# Reading a Binding Site on Nymphalid ETS-Domain Lacking, One Substitution at a Time

The surface in play on ETS-domain lacking, a protein from Nymphalidae butterflies, is a mix of grease and positive charge. Ala62, Leu65 and Met70 lie on its helices, with Met58 and Met66 in nearby loops. Around them stand the basic residues Arg35, Arg39, Lys61 and Arg74, while Glu101 adds a negative charge toward one edge.

The binder is an antibody Fv with a heavy chain (HC) and a light chain (LC). Residues are numbered sequentially along each chain, not by an antibody scheme. Every structure and every binding outcome here was computed, not measured, so whether any of these designs binds is unknown.

Target sequence: MPTQARCDRVPPASCDTWGVDLRALQEDDLPLDPRRWSRLEAGRWVSVRGGRPERFPMNGKALCLMTMDMFRAREPEHGLNIYQDFRRRLGKALALQELLEKLSK

Starting Fv, heavy then light chain: VH: EVQLVESGGGLVQPGGSLRLSCAASGFTFSDYWMHWVRQAPGQGLEWVAYINTYSGSTSYADSVKGRFTISADTSKNTAYLQMNSLRAEDTAVYYCARDNFEGRADDLIGFFGYWGQGTLVTVSS VL: DIQMTQSPSSLSASVGDRVTITCRASQSIGDNLAWYQQKPGKAPKLLIYSAFLRESGVPSRFSGSRSGTDFTLTISSLQPEDFATYYCQQADFPRRTVTFGQGTKVEIK

In the starting model, the third heavy-chain loop, CDR-H3, covers the greasy center. HC Phe101 packs against target Ala62, and HC Leu108 against Met58, Met66 and Met70. HC Glu102 pairs with Arg39 and HC Asp107 with Arg74. From CDR-L2, LC Arg54 pairs with Glu101 and LC Glu55 with Lys61. Each candidate below changes the current lead, which at first is this starting design.

## 1. HC Asp31→Tyr and HC Glu102→Gly

HC Asp31→Tyr/Glu102→Gly appeared to impair predicted binding to the target, and by a wide margin. The lead stayed as it was. Asp31, in CDR-H1, had only grazed target Arg39. Glu102, in CDR-H3, had done far more: a salt bridge and packing on Arg39, plus packing and backbone hydrogen bonds at Asn59. Neither new residue could be placed with confidence. Glycine has no side chain to offer Arg39, which probably contributed, though the pair was tested together.

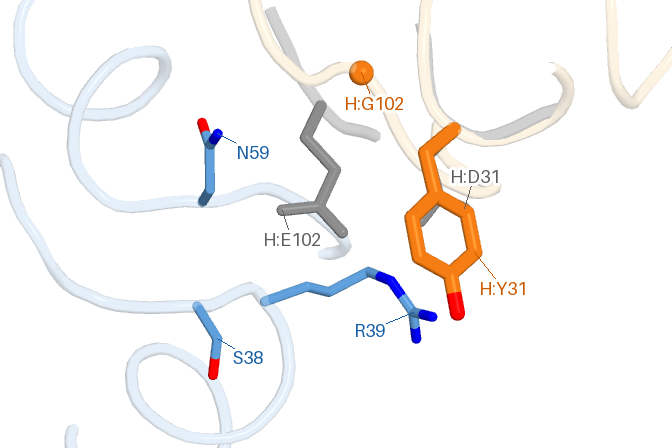
HC Glu102→Gly and Asp31→Tyr, laid onto the earlier design's pose, near target Ser38, Arg39 and Asn59; old side chains are gray, new ones orange and target residues blue. Dashes in these pictures mark polar contacts in a single prediction; only those that persist from model to model count as bonds in the text.

## 2. HC Asp107→Glu and LC Glu55→Ile

Modeling suggested that, upon HC Asp107→Glu and LC Glu55→Ile, the binder lost affinity for the target, so the lead was kept. In the lead, Asp107 of CDR-H3 formed a salt bridge with target Arg74, and Glu55 of CDR-L2 formed one with Lys61. The model was unsure of both replacements. Isoleucine carries no charge to pair with Lys61, a likely cost; the effect of the longer acid at 107 cannot be separated from it.

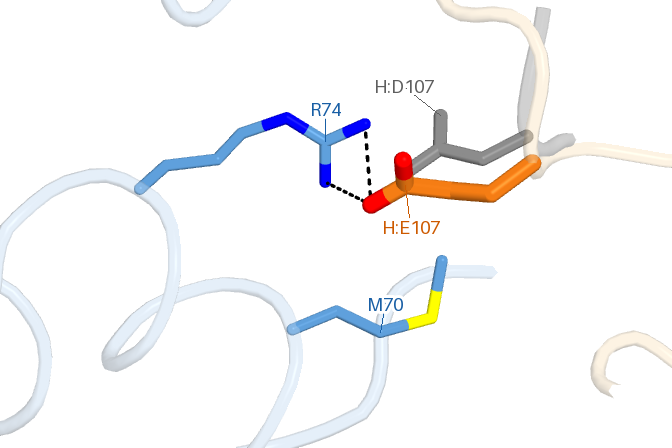
HC Asp107→Glu beside target Met70 and Arg74.

## 3. HC Ala105→Phe and LC Asp31→Asn

The combination of HC Ala105→Phe and LC Asp31→Asn was likely an improvement in predicted binding, and it became the current lead. Ala105, in CDR-H3, had made only slight contact with target Pro57. Phe105 packed on Pro57, Met58 and Ala62, although HC Leu108 gave up its packing on Met58. In CDR-L1, Asp31 had no steady partner, and Asn31 lightly touched Leu65. The larger aromatic side chain plausibly helped by covering more of the greasy surface.

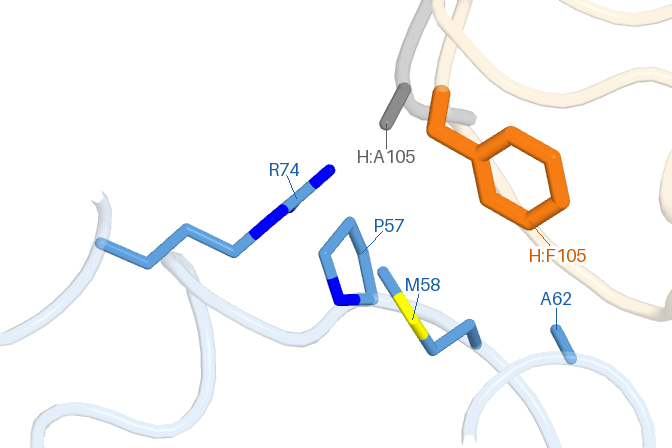
HC Ala105→Phe with target Pro57, Met58, Ala62 and Arg74.

## 4. HC Asp31→Asn and HC Phe101→Trp

Predicted affinity for the HC Asp31→Asn/Phe101→Trp variant went down sharply, and the lead did not change. In this lead, Asp31 of CDR-H1 formed a salt bridge with target Arg39; Asn31 had no steady contact. Phe101, in CDR-H3, packed on Lys61, Ala62 and Leu65, and Trp101 packed on the same three. The visible loss was therefore at position 31, where neutral asparagine cannot replace the acid's charge, but a cost from the bulkier tryptophan cannot be ruled out.

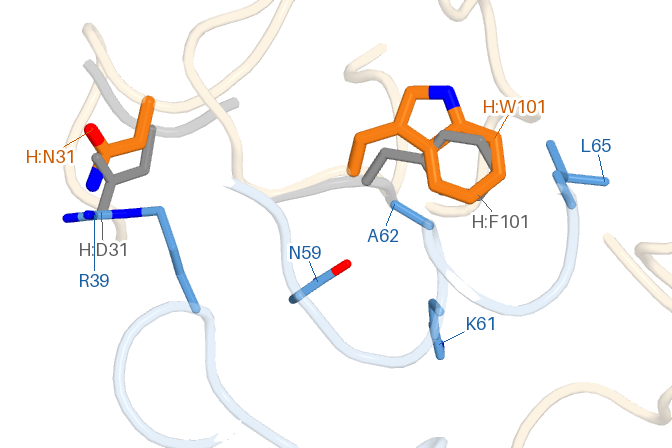
HC Phe101→Trp and Asp31→Asn with target Arg39, Asn59, Lys61, Ala62 and Leu65.

## 5. HC Asp107→Ser and LC Arg54→Lys

There was reason to expect that HC Asp107→Ser with LC Arg54→Lys made binding to the target much weaker, so the lead was retained. Asp107's salt bridge with target Arg74 shrank to a light touch from Ser107. In CDR-L2, Lys54 kept the salt bridge that Arg54 had made with Glu101. Backbone hydrogen bonds from HC Glu102 to Asn59 and from HC Arg104 to Pro57 also disappeared. Losing the negative charge opposite Arg74 probably hurt, though the lysine may have added to the damage.

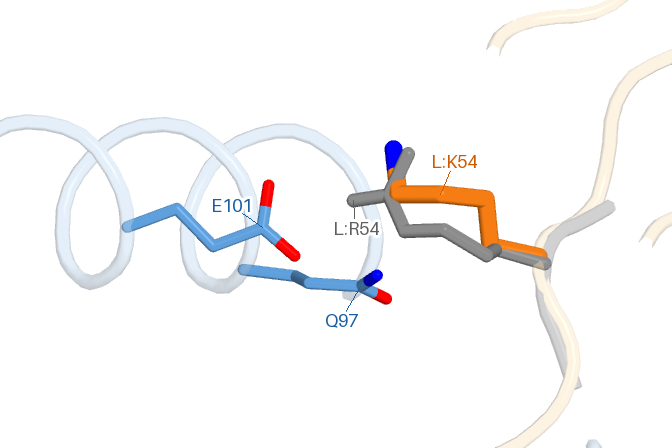
LC Arg54→Lys near target Gln97 and Glu101.

## 6. HC Phe101→Arg and HC Leu108→Asp

HC Phe101→Arg/Leu108→Asp appeared to impair predicted binding to the target severely, and the lead was unchanged. Both positions belong to CDR-H3. Phe101 had packed on target Lys61, Ala62 and Leu65, and Leu108 on Met66 and Met70. The model gave no reliable placement for either new side chain. Charged groups are poorly suited to a greasy surface, a plausible reason for the drop, but the two changes were not separated.

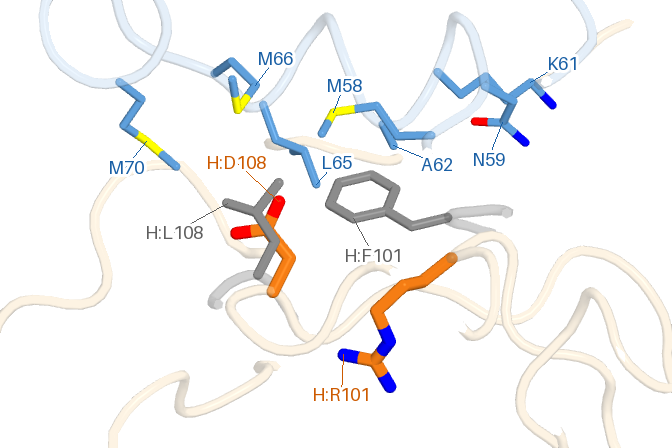
HC Leu108→Asp and Phe101→Arg with target Met58, Asn59, Lys61, Ala62, Leu65, Met66 and Met70.

## 7. LC Leu53→Arg and LC Arg54→Lys

Modeling suggested that, upon LC Leu53→Arg/Arg54→Lys, the binder lost a great deal of affinity for the target. The lead stood. These neighbors sit in CDR-L2, where Leu53 had packed on target Cys64 and Leu94 and Arg54 had paired with Glu101. Neither replacement was confidently positioned. Swapping a greasy side chain for a charged one beside Leu94 may be the main problem, since lysine at 54 had been able to keep its salt bridge in an earlier candidate.

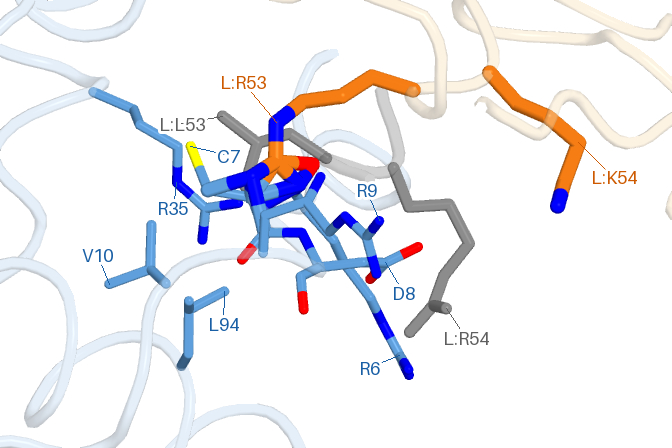
LC Leu53→Arg and Arg54→Lys with target Arg6, Cys7, Asp8, Arg9, Val10, Arg35 and Leu94.

## 8. HC Arg104→Tyr and LC Gly30→Ser

The pairing of HC Arg104→Tyr with LC Gly30→Ser was likely an improvement in predicted binding, and it became the current lead. Arg104, in CDR-H3, had packed on target Arg39 despite their matching positive charges. Tyr104 formed a hydrogen bond to Arg39, packed on Arg39 and Pro57, and kept the backbone hydrogen bond with Pro57. Ser30, in CDR-L1, lightly touched Thr67, where Gly30 had no steady contact. HC Phe105 lost its packing on Pro57 and Ala62. Relief from the charge clash is a reasonable explanation for the net gain.

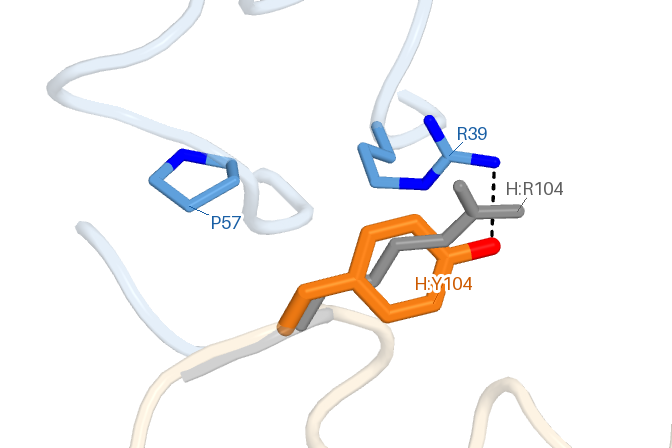
HC Arg104→Tyr with target Arg39 and Pro57.

## 9. LC Ser50→Lys and LC Arg54→Leu

Predicted affinity for the LC Ser50→Lys/Arg54→Leu variant went down by a large amount, leaving the lead in place. Both residues are in CDR-L2. Ser50 had made slight contact with target Cys64 and Leu65, while Arg54 held its salt bridge with Glu101. The modeled positions of Lys50 and Leu54 were not trustworthy. Leucine cannot form a salt bridge with Glu101, which likely accounts for part of the loss; the share due to Lys50 is unknown.

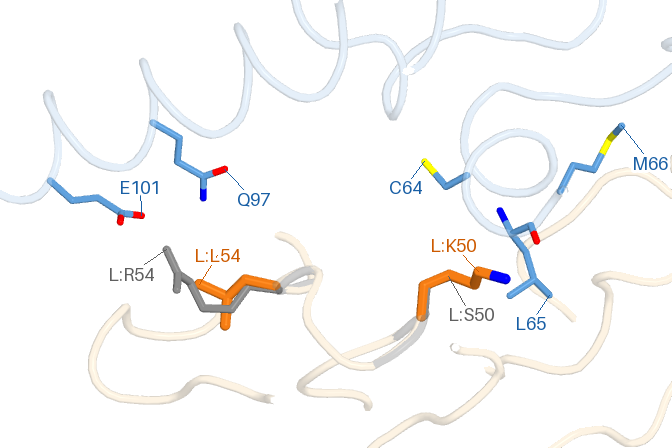
LC Ser50→Lys and Arg54→Leu, laid onto the earlier design's pose, with target Cys64, Leu65, Met66, Gln97 and Glu101.

## 10. HC Phe101→Trp and HC Ile109→Tyr

There was reason to expect that HC Phe101→Trp/Ile109→Tyr made binding to the target far weaker, and the lead was not replaced. Within CDR-H3, Trp101 still packed on target Ala62 and Leu65 but no longer on Lys61. Tyr109 only grazed Leu65, as Ile109 had. Elsewhere, HC Leu108 lost Met66 and Met70, and LC Asn32 lost Leu65. New contacts appeared too, including HC Phe105 on Pro57, LC Phe93 on Met70, and a hydrogen bond from LC Ser50 to the backbone of Cys64. The added bulk may have disturbed the neighboring packing.

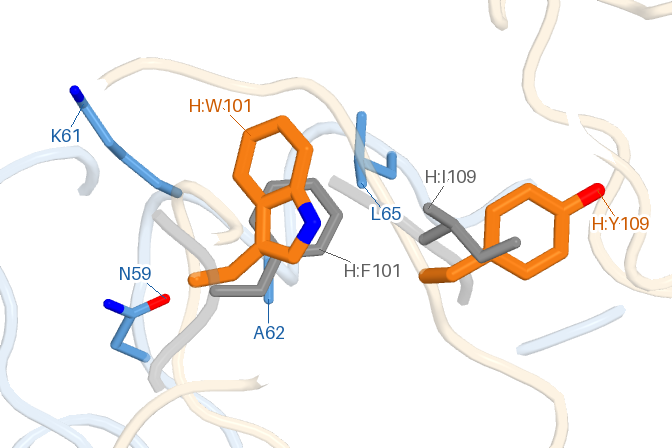
HC Phe101→Trp and Ile109→Tyr with target Asn59, Lys61, Ala62 and Leu65.

## 11. HC Gly103→Tyr and LC Tyr49→Leu

HC Gly103→Tyr with LC Tyr49→Leu appeared to impair predicted binding to the target strongly, so the lead carried on. Gly103, in CDR-H3, had lightly touched target Arg39, Pro57 and Met58. Tyr103 packed on Met58 and formed a hydrogen bond to Arg74. HC Phe105 moved its packing from Met58 to Pro57 and Arg74. Tyr49, a light-chain framework residue, had brushed Arg35 and Lys61; Leu49 had no steady contact. These gains and small losses do not explain so large a drop.

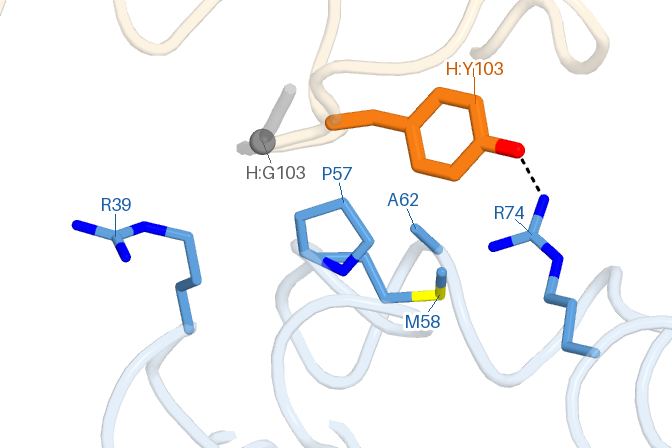
HC Gly103→Tyr with target Arg39, Pro57, Met58, Ala62 and Arg74.

## 12. LC Ser50→Arg and LC Glu55→Gln

Modeling suggested that, upon LC Ser50→Arg/Glu55→Gln, the binder lost much of its affinity for the target, and the lead held. In CDR-L2, Ser50 had lightly touched target Cys64 and Leu65, and Glu55 had paired with Lys61. Neither replacement settled into a dependable position. Glutamine is close to glutamate in size but has no charge, so losing the pairing with Lys61 is one likely cost. The bulky, positive Arg50 may be another.

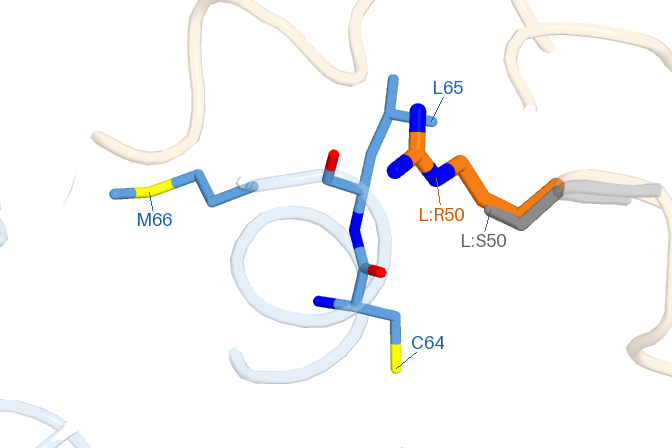
LC Ser50→Arg, laid onto the earlier design's pose, with target Cys64, Leu65 and Met66.

## 13. HC Tyr104→Leu and HC Leu108→Asn

The double change HC Tyr104→Leu/Leu108→Asn was likely a serious setback for predicted binding, and the lead remained. Tyr104 had offered target Arg39 a hydrogen bond and packing, along with contacts at Pro57. Leu108 had packed on Met58, Met66 and Met70. Both new CDR-H3 residues were left without a confident placement. The swap put a greasy side chain where a polar contact had been and a polar one among methionines, a plausible mismatch at both positions.

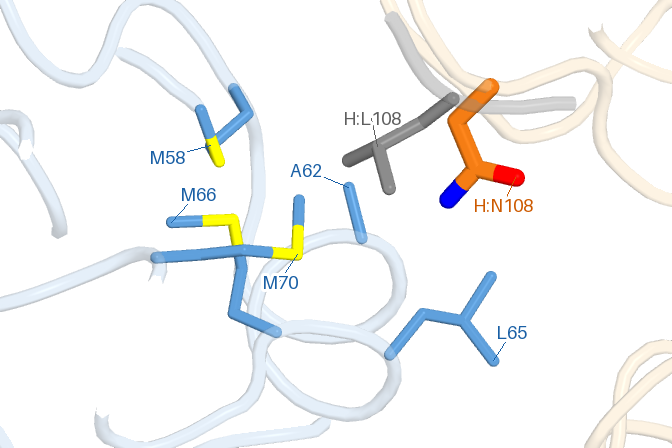
HC Leu108→Asn with target Met58, Ala62, Leu65, Met66 and Met70.

## 14. HC Asn100→Glu and LC Asn32→His

Predicted affinity for the HC Asn100→Glu, LC Asn32→His variant went up, and it became the current lead. Position 100, in CDR-H3, kept its backbone hydrogen bond to target Asn59. Position 32, in CDR-L1, packed on Leu65 both before and after. With the listed contacts unchanged, they do not explain the gain, nor do they show which substitution mattered.

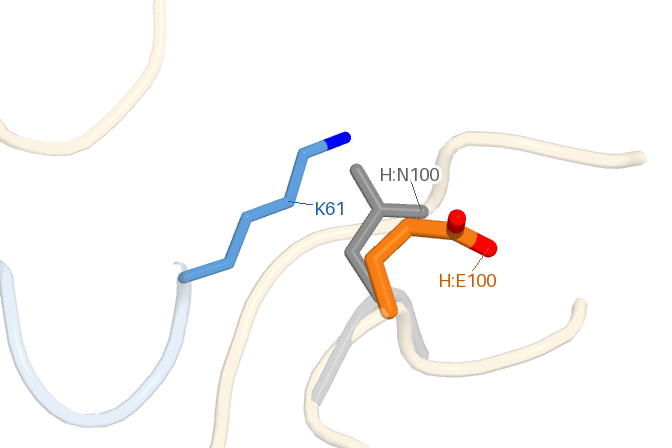
HC Asn100→Glu near target Lys61.

## 15. HC Trp33→Ser and HC Asp107→Glu

There was reason to expect that HC Trp33→Ser/Asp107→Glu made binding to the target weaker, so the lead was kept. Position 33, in CDR-H1, had no steady target contact with either residue. In CDR-H3, Glu107 preserved the salt bridge with target Arg74. HC Phe105 gained packing on Ala62, while HC Leu108 lost Met66. These modest shifts leave the decline largely unexplained.

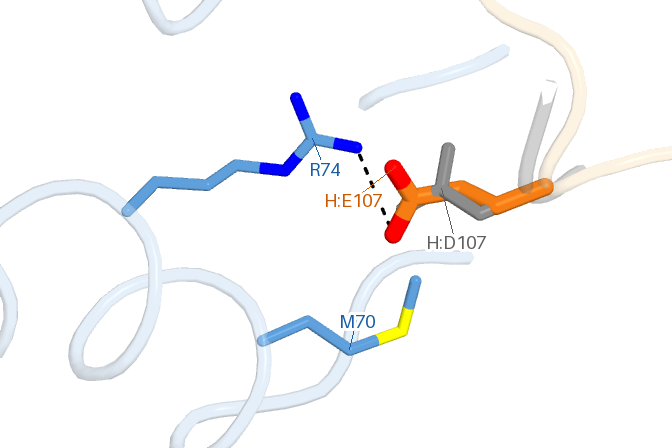
HC Asp107→Glu with target Met70 and Arg74.

## 16. LC Glu55→Asp and LC Val98→Leu

LC Glu55→Asp/Val98→Leu appeared to impair predicted binding to the target heavily, and the lead was unchanged. In CDR-L2, Asp55 kept the salt bridge with target Lys61. Position 98, in CDR-L3, had no steady contact before or after. The losses appeared in CDR-H3: Glu102's backbone hydrogen bond to Asn59, and Tyr104's hydrogen bonds with Arg39 and Pro57. HC Glu100 gained a salt bridge with Lys61. The lost polar contacts may account for some of the drop, but why these light-chain changes would cause them is unclear.

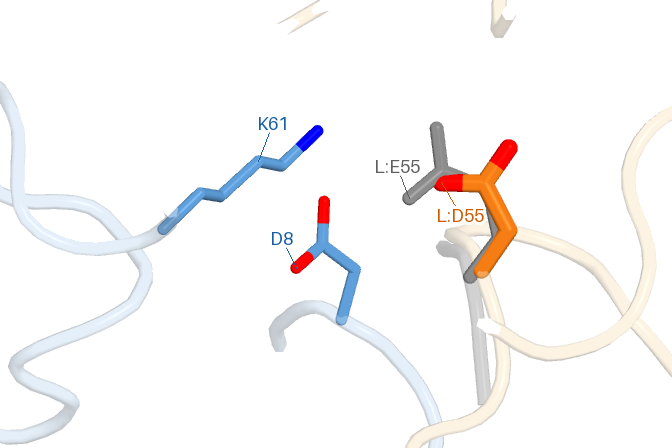
LC Glu55→Asp with target Asp8 and Lys61.

## The final design

The best design overall was the candidate with HC Asn100→Glu and LC Asn32→His, which also carried HC Ala105→Phe, HC Arg104→Tyr, LC Asp31→Asn and LC Gly30→Ser. Its predicted binding was far better than that of the starting Fv.

Final Fv, heavy then light chain: VH: EVQLVESGGGLVQPGGSLRLSCAASGFTFSDYWMHWVRQAPGQGLEWVAYINTYSGSTSYADSVKGRFTISADTSKNTAYLQMNSLRAEDTAVYYCARDEFEGYFDDLIGFFGYWGQGTLVTVSS VL: DIQMTQSPSSLSASVGDRVTITCRASQSISNHLAWYQQKPGKAPKLLIYSAFLRESGVPSRFSGSRSGTDFTLTISSLQPEDFATYYCQQADFPRRTVTFGQGTKVEIK

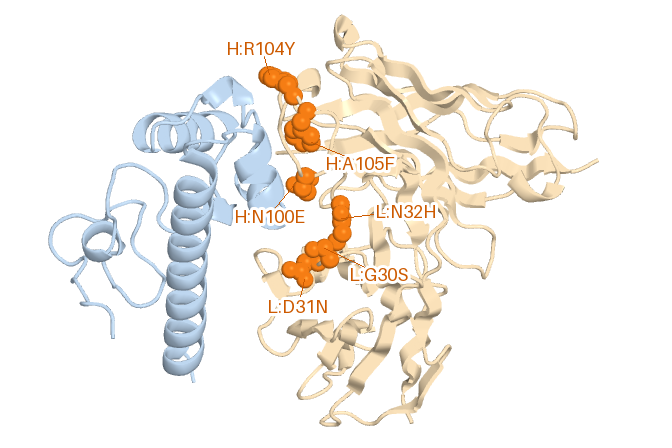
The whole final complex, with the target in pale blue, the binder in pale orange, and the side chains that differ from the start shown as orange spheres.

## What this target wants from a binder

The predictions favor a CDR-H3 that places greasy side chains at the center and polar or acidic ones around it. HC Phe101 and Leu108 cover target Lys61, Ala62, Leu65 and the methionines. Charged or polar replacements there came with large predicted losses, as did tryptophan at 101, always alongside a second change. Phenylalanine at 105 arrived with a gain.

Around that center, the basic residues favor acids: HC Glu102 facing Arg39, HC Asp107 facing Arg74 and LC Glu55 facing Lys61. Charge alone may not be enough, because glutamate at HC 107 and aspartate at LC 55 could each keep the salt bridge in candidates that still fared worse. At HC 104, tyrosine looks better suited to Arg39 than arginine, and the one candidate with leucine there did poorly.

On the light chain, the predictions favor keeping Leu53 against Cys64 and Leu94, and Arg54 opposite Glu101. Lysine at 54 was never tested alone, so its own cost is uncertain. The small Ser50 is best left alone, since both candidates with a long, positive side chain there lost heavily.

The things to avoid, then, are charge in the greasy center, neutral side chains where an acid meets Arg or Lys, and extra bulk in already packed spots. Because substitutions were tested in pairs, each of these remains a modeled tendency, not an isolated effect.